The target was cytochrome b-c1 complex subunit 7 from flowering plants (Mesangiospermae).

Target sequence: MASTFSKWLVDPKKNPLAAIHKKSLSARLRNYGLRYDDLHDPMYDLDVKEALNRLPREIVDARIQRLKRAMDLSMKHQYLPEDLQAMQTPFRSYLQEMLALVKRERAEREALGALPLYQRTIP

Starting nanobody, numbered sequentially along the chain: EVQLVESGGGLVQPGGSLTLSCAASGFTFSSHIMAWYRQAPGKKRELVAFITTLGMTYYMDSVKGRFTISRDNAKNSVYLQMNSLRAEDTAVYYCAAFDLRPIKFSWGQGTLVTVSS

Here is the predicted structure of the unmutated complex.
Amino acid sequence: MASTFSKWLVDPKKNPLAAIHKKSLSARLRNYGLRYDDLHDPMYDLDVKEALNRLPREIVDARIQRLKRAMDLSMKHQYLPEDLQAMQTPFRSYLQEMLALVKRERAEREALGALPLYQRTIP
Amino acid sequence: EVQLVESGGGLVQPGGSLTLSCAASGFTFSSHIMAWYRQAPGKKRELVAFITTLGMTYYMDSVKGRFTISRDNAKNSVYLQMNSLRAEDTAVYYCAAFDLRPIKFSWGQGTLVTVSS
């Protein structure tokens, strides 16, 4: 439920305030060199963990390095230089397709866990 | 008010082991990246390790394989298991908490680790 409301909040076609929120979020992400996918959604923590485990090592390593840089900037009360901020792509997704797959697989397992008892009694 | 209280520092011989603990309060612990930094005398404070809200870890190169960061969200605590300690590990170790929403960084007061024969 919270994830659906979050997606609605960033969709300018469905919410005129979403353009203002997205622009503000984009600026904050560029300040620290972060992407939206780096921010975690607590409603999907276990699914995000599984998705990250399945992603190529290079993508996961890049995420870790972005977090390291953001922590360093925050510690120093600094932002990225403006030329580097301009190079950022804060909404370019690297996680959402795998996360959707992980969620579909979890939903299927939960539905199968509610299936007739004979599937649970066959050793 | 954010509070981060480190403990477990002390004097240890080279090759020895030590476990640092950090008890956190005043914020939603499970939503924060937790980190250990250290500062040796006359040197800049440096990142040793961090652990994300989802349990993914980063280690500086010189401690990989020797140090393990872990967290217990039920106890609002983060730990640093330090094995195979070396003289260059001597430093004040600081617990830190990093929030992404909003971007905010908070420090503990530090605990001294001395590695000396």

All structures and binding outcomes described here were computed, and none was checked by experiment.

## Trial 1: Positions 54 and 102

With L54V+P102R, computed binding went up sharply, and this variant became the parent sequence. In the binder's CDR2, L54 had touched target H40, D45, V48 and K49, whereas the shorter valine kept only V48 and K49. Neither residue at CDR3 position 102 made a steady contact. Nearby, binder L100 gained target L34 and the backbone of binder I103 hydrogen-bonded to target S74, while binder F98 lost target A70. Removing proline may have let CDR3 settle differently, but neither substitution was tested alone.

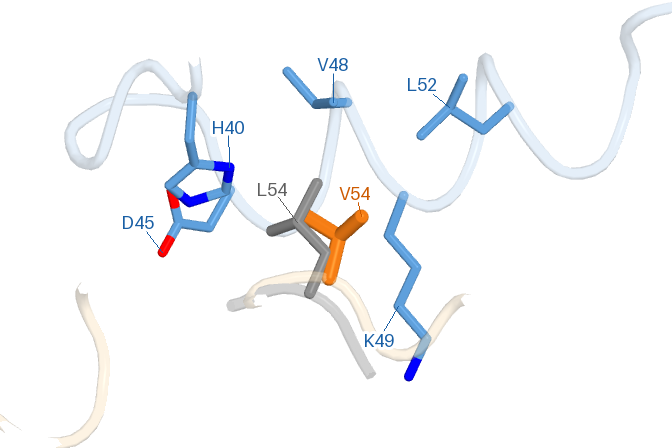
L54V, with the old side chain in gray, the new one in orange, and target H40, D45, V48, K49 and L52 in blue. Each close-up shows one of several predicted models, with close polar atoms joined by dashes; the description keeps to bonds found in a majority of the models.

## Trial 2: Positions 50 and 103

F50N+I103Y gave a far poorer predicted binder. Binder F50 had rested against I64, L67, K68 and M71 on a target helix, and binder I103 against target Y32. The variant could not be placed reliably. A small, polar asparagine probably covered that largely nonpolar helix face poorly, though the bulkier tyrosine may also have interfered.

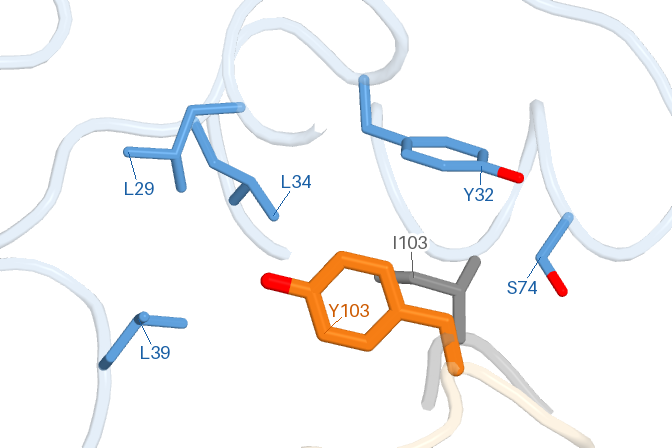
I103Y, overlaid on the parent's pose, near target Y32, L34 and S74.

## Trial 3: Positions 103 and 105

Predicted binding was much weaker with I103Q+F105S. The glutamine kept target Y32 and reached target R28, hydrogen-bonding to its backbone. The serine hydrogen-bonded to target S74 but gave up the phenyl ring's packing against M71, S74 and M75. The new polar bonds apparently did not repay the loss of buried nonpolar surface.

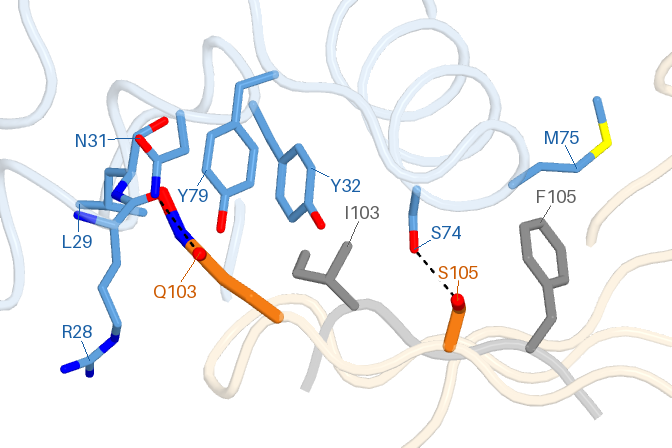
I103Q+F105S beside target R28, Y32, S74 and M75.

## Trial 4: Positions 54 and 58

V54L+Y58D was predicted to be tolerated, with no clear gain, so the parent sequence stayed. Leucine touched target H40, D45 and V48. Aspartate kept target I64 and replaced tyrosine's packing against target K68 with a salt bridge, while binder F50 lost I64. Either restoring leucine cost little, which would point to P102R in the first trial, or the two substitutions offset each other.

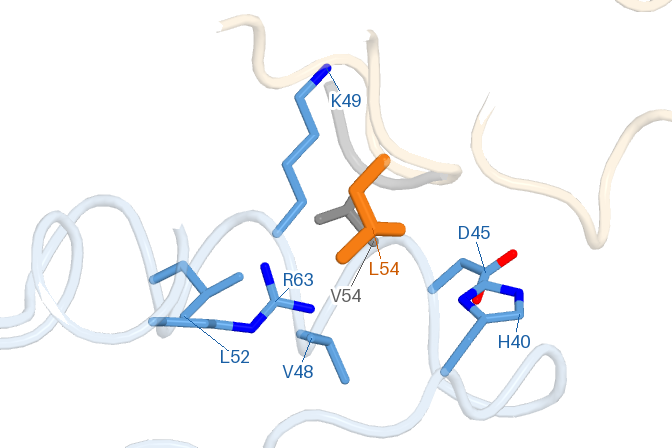
V54L among target H40, D45, V48 and K49.

## Trial 5: Positions 58 and 98

Computed binding went down steeply with Y58S+F98N. Binder Y58 had lain against target I64 and K68, and binder F98 against target M71 and S74. No dependable model of the new complex emerged. Exchanging both rings for small polar groups plausibly left too much of this helix uncovered.

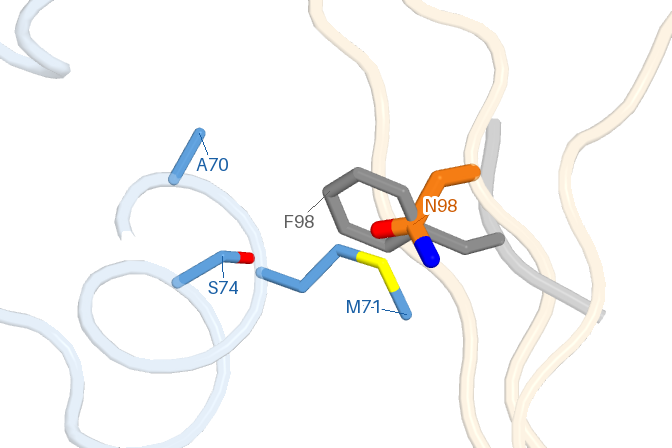
F98N near target A70, M71 and S74.

## Trial 6: Positions 53 and 98

T53S+F98E was predicted to be severely damaging. Binder T53 had both touched and hydrogen-bonded to target H40, and serine retained the hydroxyl but lacked the methyl group. Glutamate put a charge where a ring had met target M71. Burying that charge would be costly, but the variant's placement was too uncertain to confirm this explanation.

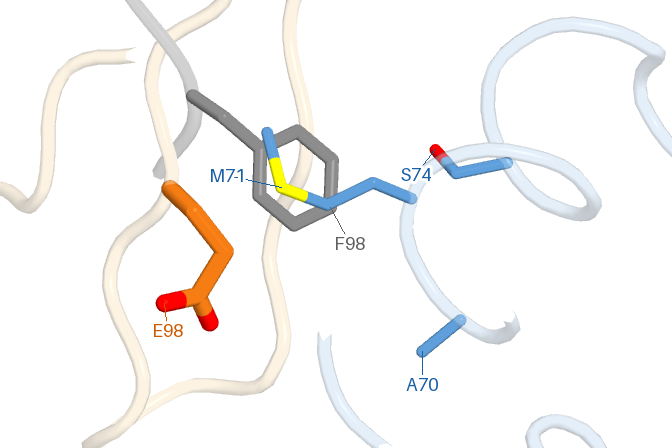
F98E beside target A70, M71 and S74.

## Trial 7: Positions 58 and 100

Y58F+L100V left predicted binding about the same and was not carried forward. Phenylalanine preserved the contacts with target I64 and K68, suggesting that the tyrosine hydroxyl was dispensable. Valine held on to target L39 and L67 but no longer reached L34. Both positions remained hydrophobic, which may explain the tolerance.

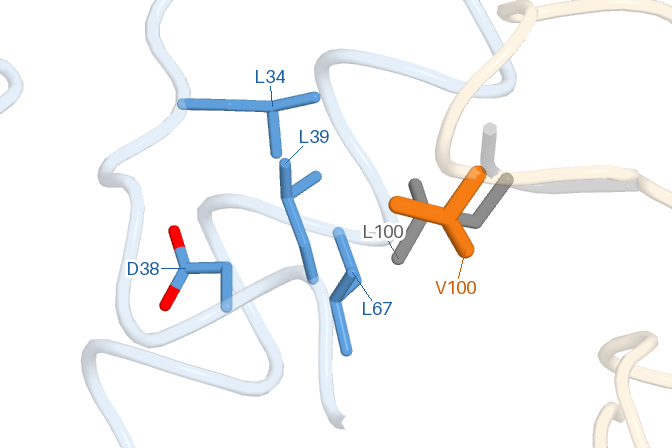
L100V with target L34, D38, L39 and L67.

## Trial 8: Positions 50 and 54

The F50Y+V54I variant was a much poorer predicted binder, and it had no well-defined position on the target. The added hydroxyl may have been hard to accommodate where binder F50 met target I64, L67, K68 and M71. Isoleucine near target V48 and K49 seemed the milder change, since leucine had fitted there, although its different branching could have mattered.

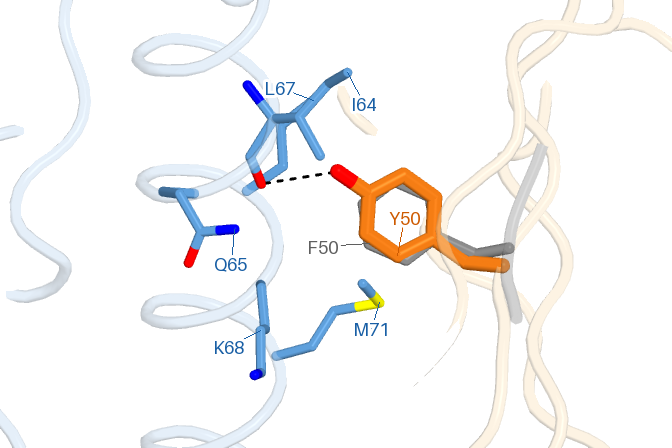
F50Y facing target I64, L67, K68 and M71.

## Trial 9: Positions 100 and 101

L100Y+R101S made predicted binding far weaker. Binder L100 had sat among target L34, L39 and L67, while binder R101 had touched L39 and hydrogen-bonded to the backbone of target H40. The new contacts could not be established. Tyrosine may have been too large for the leucine cluster, with the loss of arginine a possible further cost.

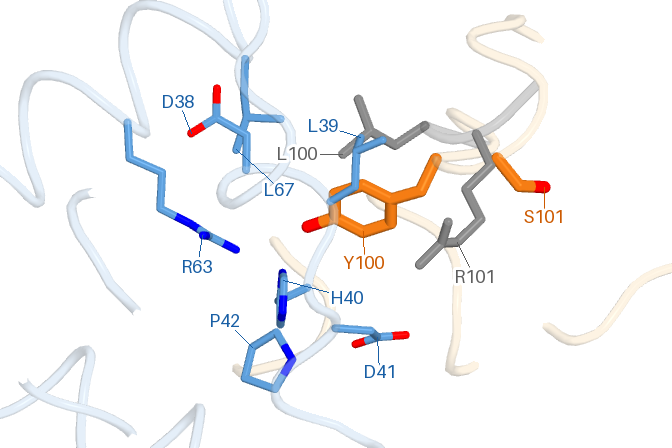
L100Y+R101S near target L39, H40 and L67.

## Trial 10: Positions 58 and 98

With Y58D+F98L, computed binding went down markedly. The binder shifted on the target, and leucine kept target M71 but lost S74. Aspartate formed a salt bridge with target K68 and a hydrogen bond to target Q65. Binder S30 bonded to target Y44, and binder A35 and Y37 reached M71, but binder I33, V54 and L100 lost target M71, K49 and L34, respectively. Because Y58D had been tolerated in trial 4, losing the ring at position 98 was the likelier cause.

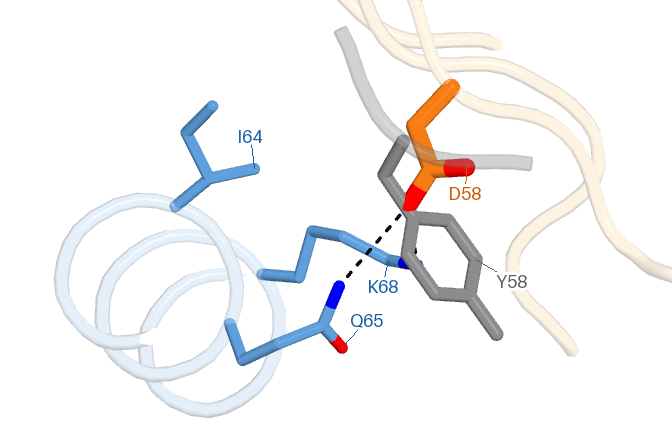
Y58D beside target I64, Q65 and K68.

## Trial 11: Positions 33 and 50

I33L+F50H was predicted to be highly damaging. In the parent sequence, I33 of CDR1 had shared target L67 and M71 with binder F50. The variant yielded no trustworthy arrangement to inspect. A smaller, more polar ring and a differently branched neighbor could each have disturbed this joint packing.

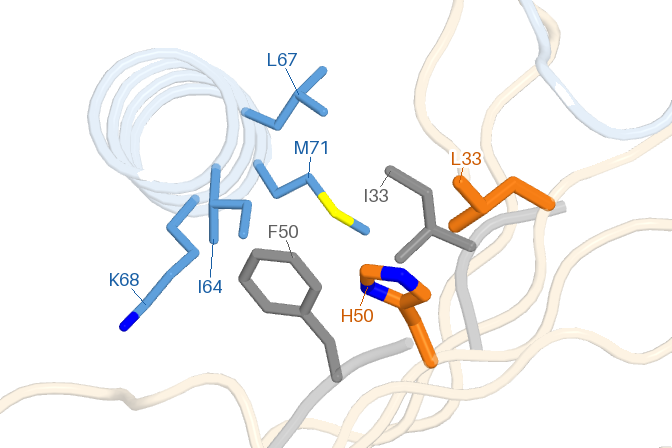
I33L+F50H with target I64, L67, K68 and M71.

## Trial 12: Positions 52 and 98

A far poorer predicted binder resulted from T52P+F98S, and its binding geometry remained unresolved. Binder T52 had only grazed target I64 and L67, but proline could have distorted the CDR2 backbone. Serine removed the ring that had covered target M71 and S74, a loss shared by the earlier variants at position 98.

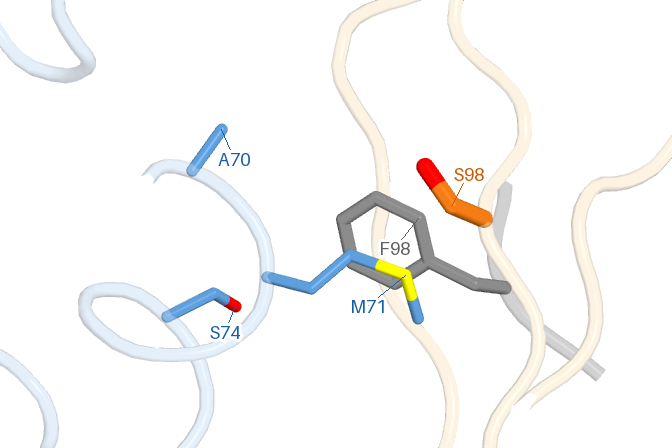
F98S near target A70, M71 and S74.

## Trial 13: Positions 56 and 101

Predicted binding was stronger with M56L+R101G, which became the new parent sequence. Methionine had merely brushed target L52, N53, V60 and I64, whereas leucine settled against L52, V60 and I64. Glycine gave up arginine's contacts with target L39 and H40 and only skimmed target R28. Leucine's fit to the aliphatic patch offered a plausible explanation, though glycine's backbone freedom may also have helped.

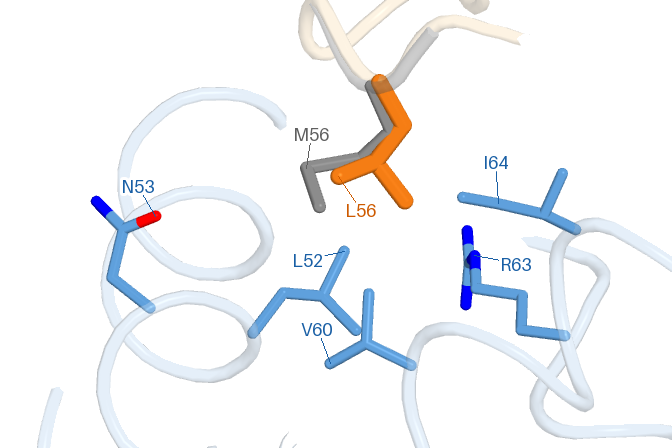
M56L among target L52, N53, V60 and I64.

## Trial 14: Positions 31 and 50

S31Q+F50L sent computed binding far down from that of the new parent sequence. Binder S31 had made only glancing contact with target P42, while binder F50 had leaned on target K68 and M71. The variant could not be positioned with confidence. If the change at position 50 was responsible, hydrophobicity alone was not enough, and the ring's size or flatness mattered.

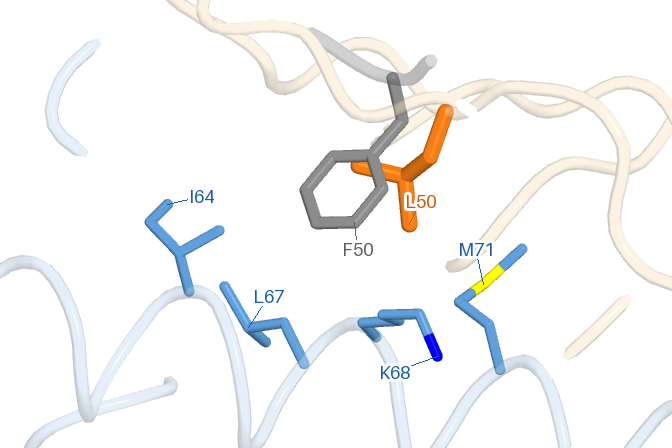
F50L facing target I64, L67, K68 and M71.

## Trial 15: Positions 56 and 105

L56W+F105M produced much weaker predicted binding. Tryptophan kept target L52 and V60 and hydrogen-bonded to N53, but lost I64. Methionine kept target M71 and S74, adding a backbone hydrogen bond to the latter, but lost M75. Elsewhere, binder T53 lost target H40 and binder V54 exchanged target D45 for P42, while binder Y58 bonded to target K68 and binder F98 gained target A70. The large indole may have displaced CDR2, and uncovering M75, as in trial 3, may have added to the cost.

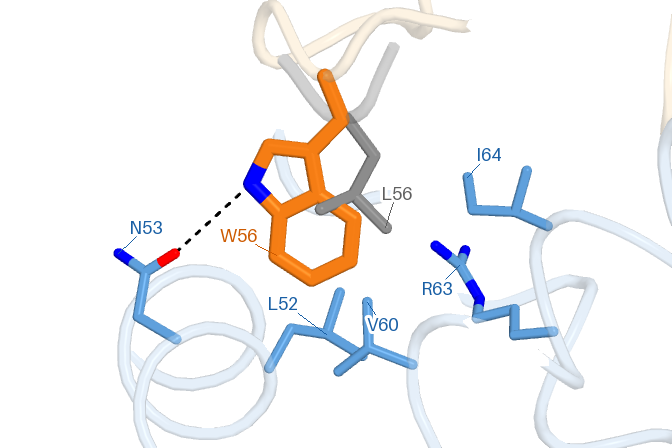
L56W beside target L52, N53, V60 and I64.

## Trial 16: Positions 57 and 104

Computed binding was essentially unchanged by T57R+K104T, and the parent sequence was retained. Before and after, binder position 57 scarcely reached target I64, and position 104 scarcely reached target S74. Such marginal sites probably had room for changes in size and charge.

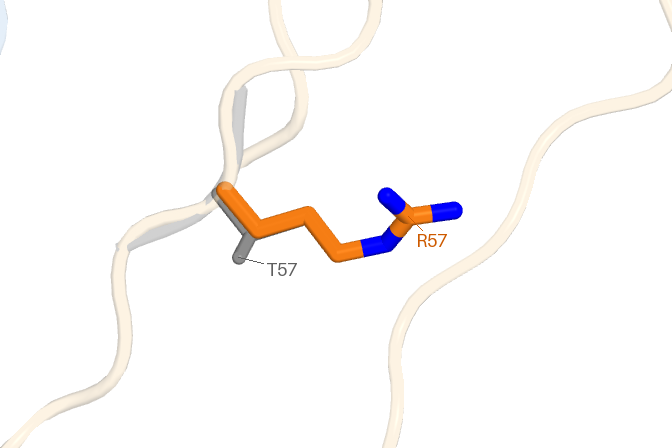
T57R, with no target residue close enough to be drawn.

## Trial 17: Positions 54 and 98

V54T+F98L was predicted to be strongly damaging, with no reliable bound structure. Threonine resembled valine in shape but brought a hydroxyl to a site that had touched target D45, V48 and K49. Leucine again removed the ring beside target M71 and S74. The parallel with trial 10 cast suspicion on F98L without clearing V54T.

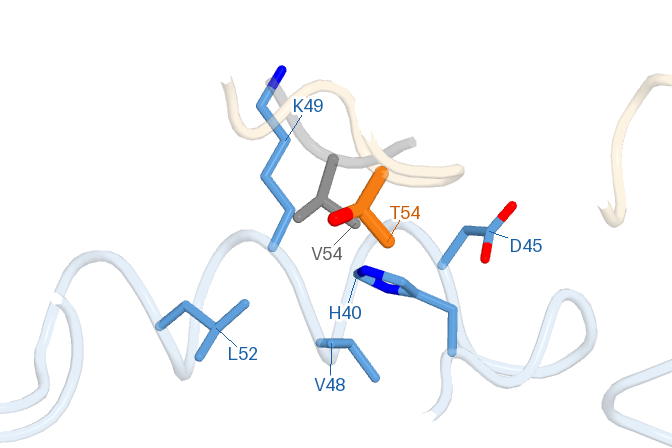
V54T among target H40, D45, V48 and K49.

## The final design and the target's preferences

The best design came from trial 13 and carried L54V+M56L+R101G+P102R. It was a far better predicted binder than the starting nanobody, and its interface was modelled with confidence.

Final sequence: EVQLVESGGGLVQPGGSLTLSCAASGFTFSSHIMAWYRQAPGKKRELVAFITTVGLTYYMDSVKGRFTISRDNAKNSVYLQMNSLRAEDTAVYYCAAFDLGRIKFSWGQGTLVTVSS

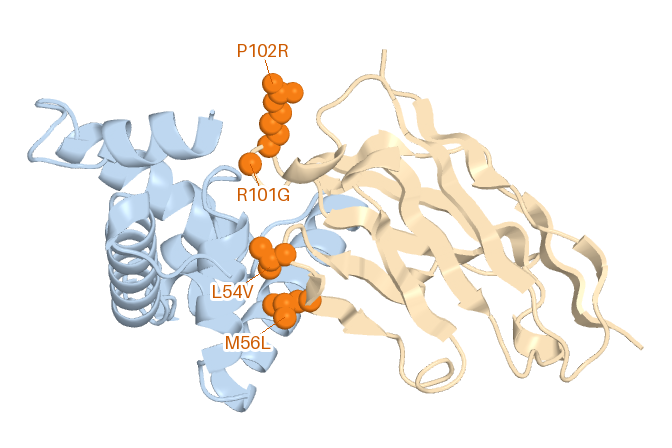
The whole final complex, with the target in pale blue, the binder in pale orange, and side chains that differ from the start as orange spheres.

The predictions favored broad nonpolar coverage of the target's helical surface from I64 to M75. Binder F50, F98 and F105 converged on target M71, supported by binder I33, while framework residues Y37 and W107 met target M75. Every variant that replaced one of these phenylalanines was a far poorer predicted binder, although each also carried a second substitution.

Around that core, the predictions favored medium-sized aliphatic side chains on the binder: valine or leucine at 54 and 100, leucine at 56, and isoleucine at 103 against target Y32. Binder T53 supplied a hydrogen bond to target H40. Position 58 accepted an aromatic ring or, in one pairing, an aspartate facing target K68. Glycine at 101 and arginine at 102 accompanied the gains, perhaps through loop shape, while 57 and 104 tolerated change.

The changes to avoid, on these predictions, were polar or smaller replacements for the core phenylalanines and, less certainly, large aromatic residues at 56, 100 and 103. Added hydrogen bonds did not rescue computed binding when the aromatic packing was given up.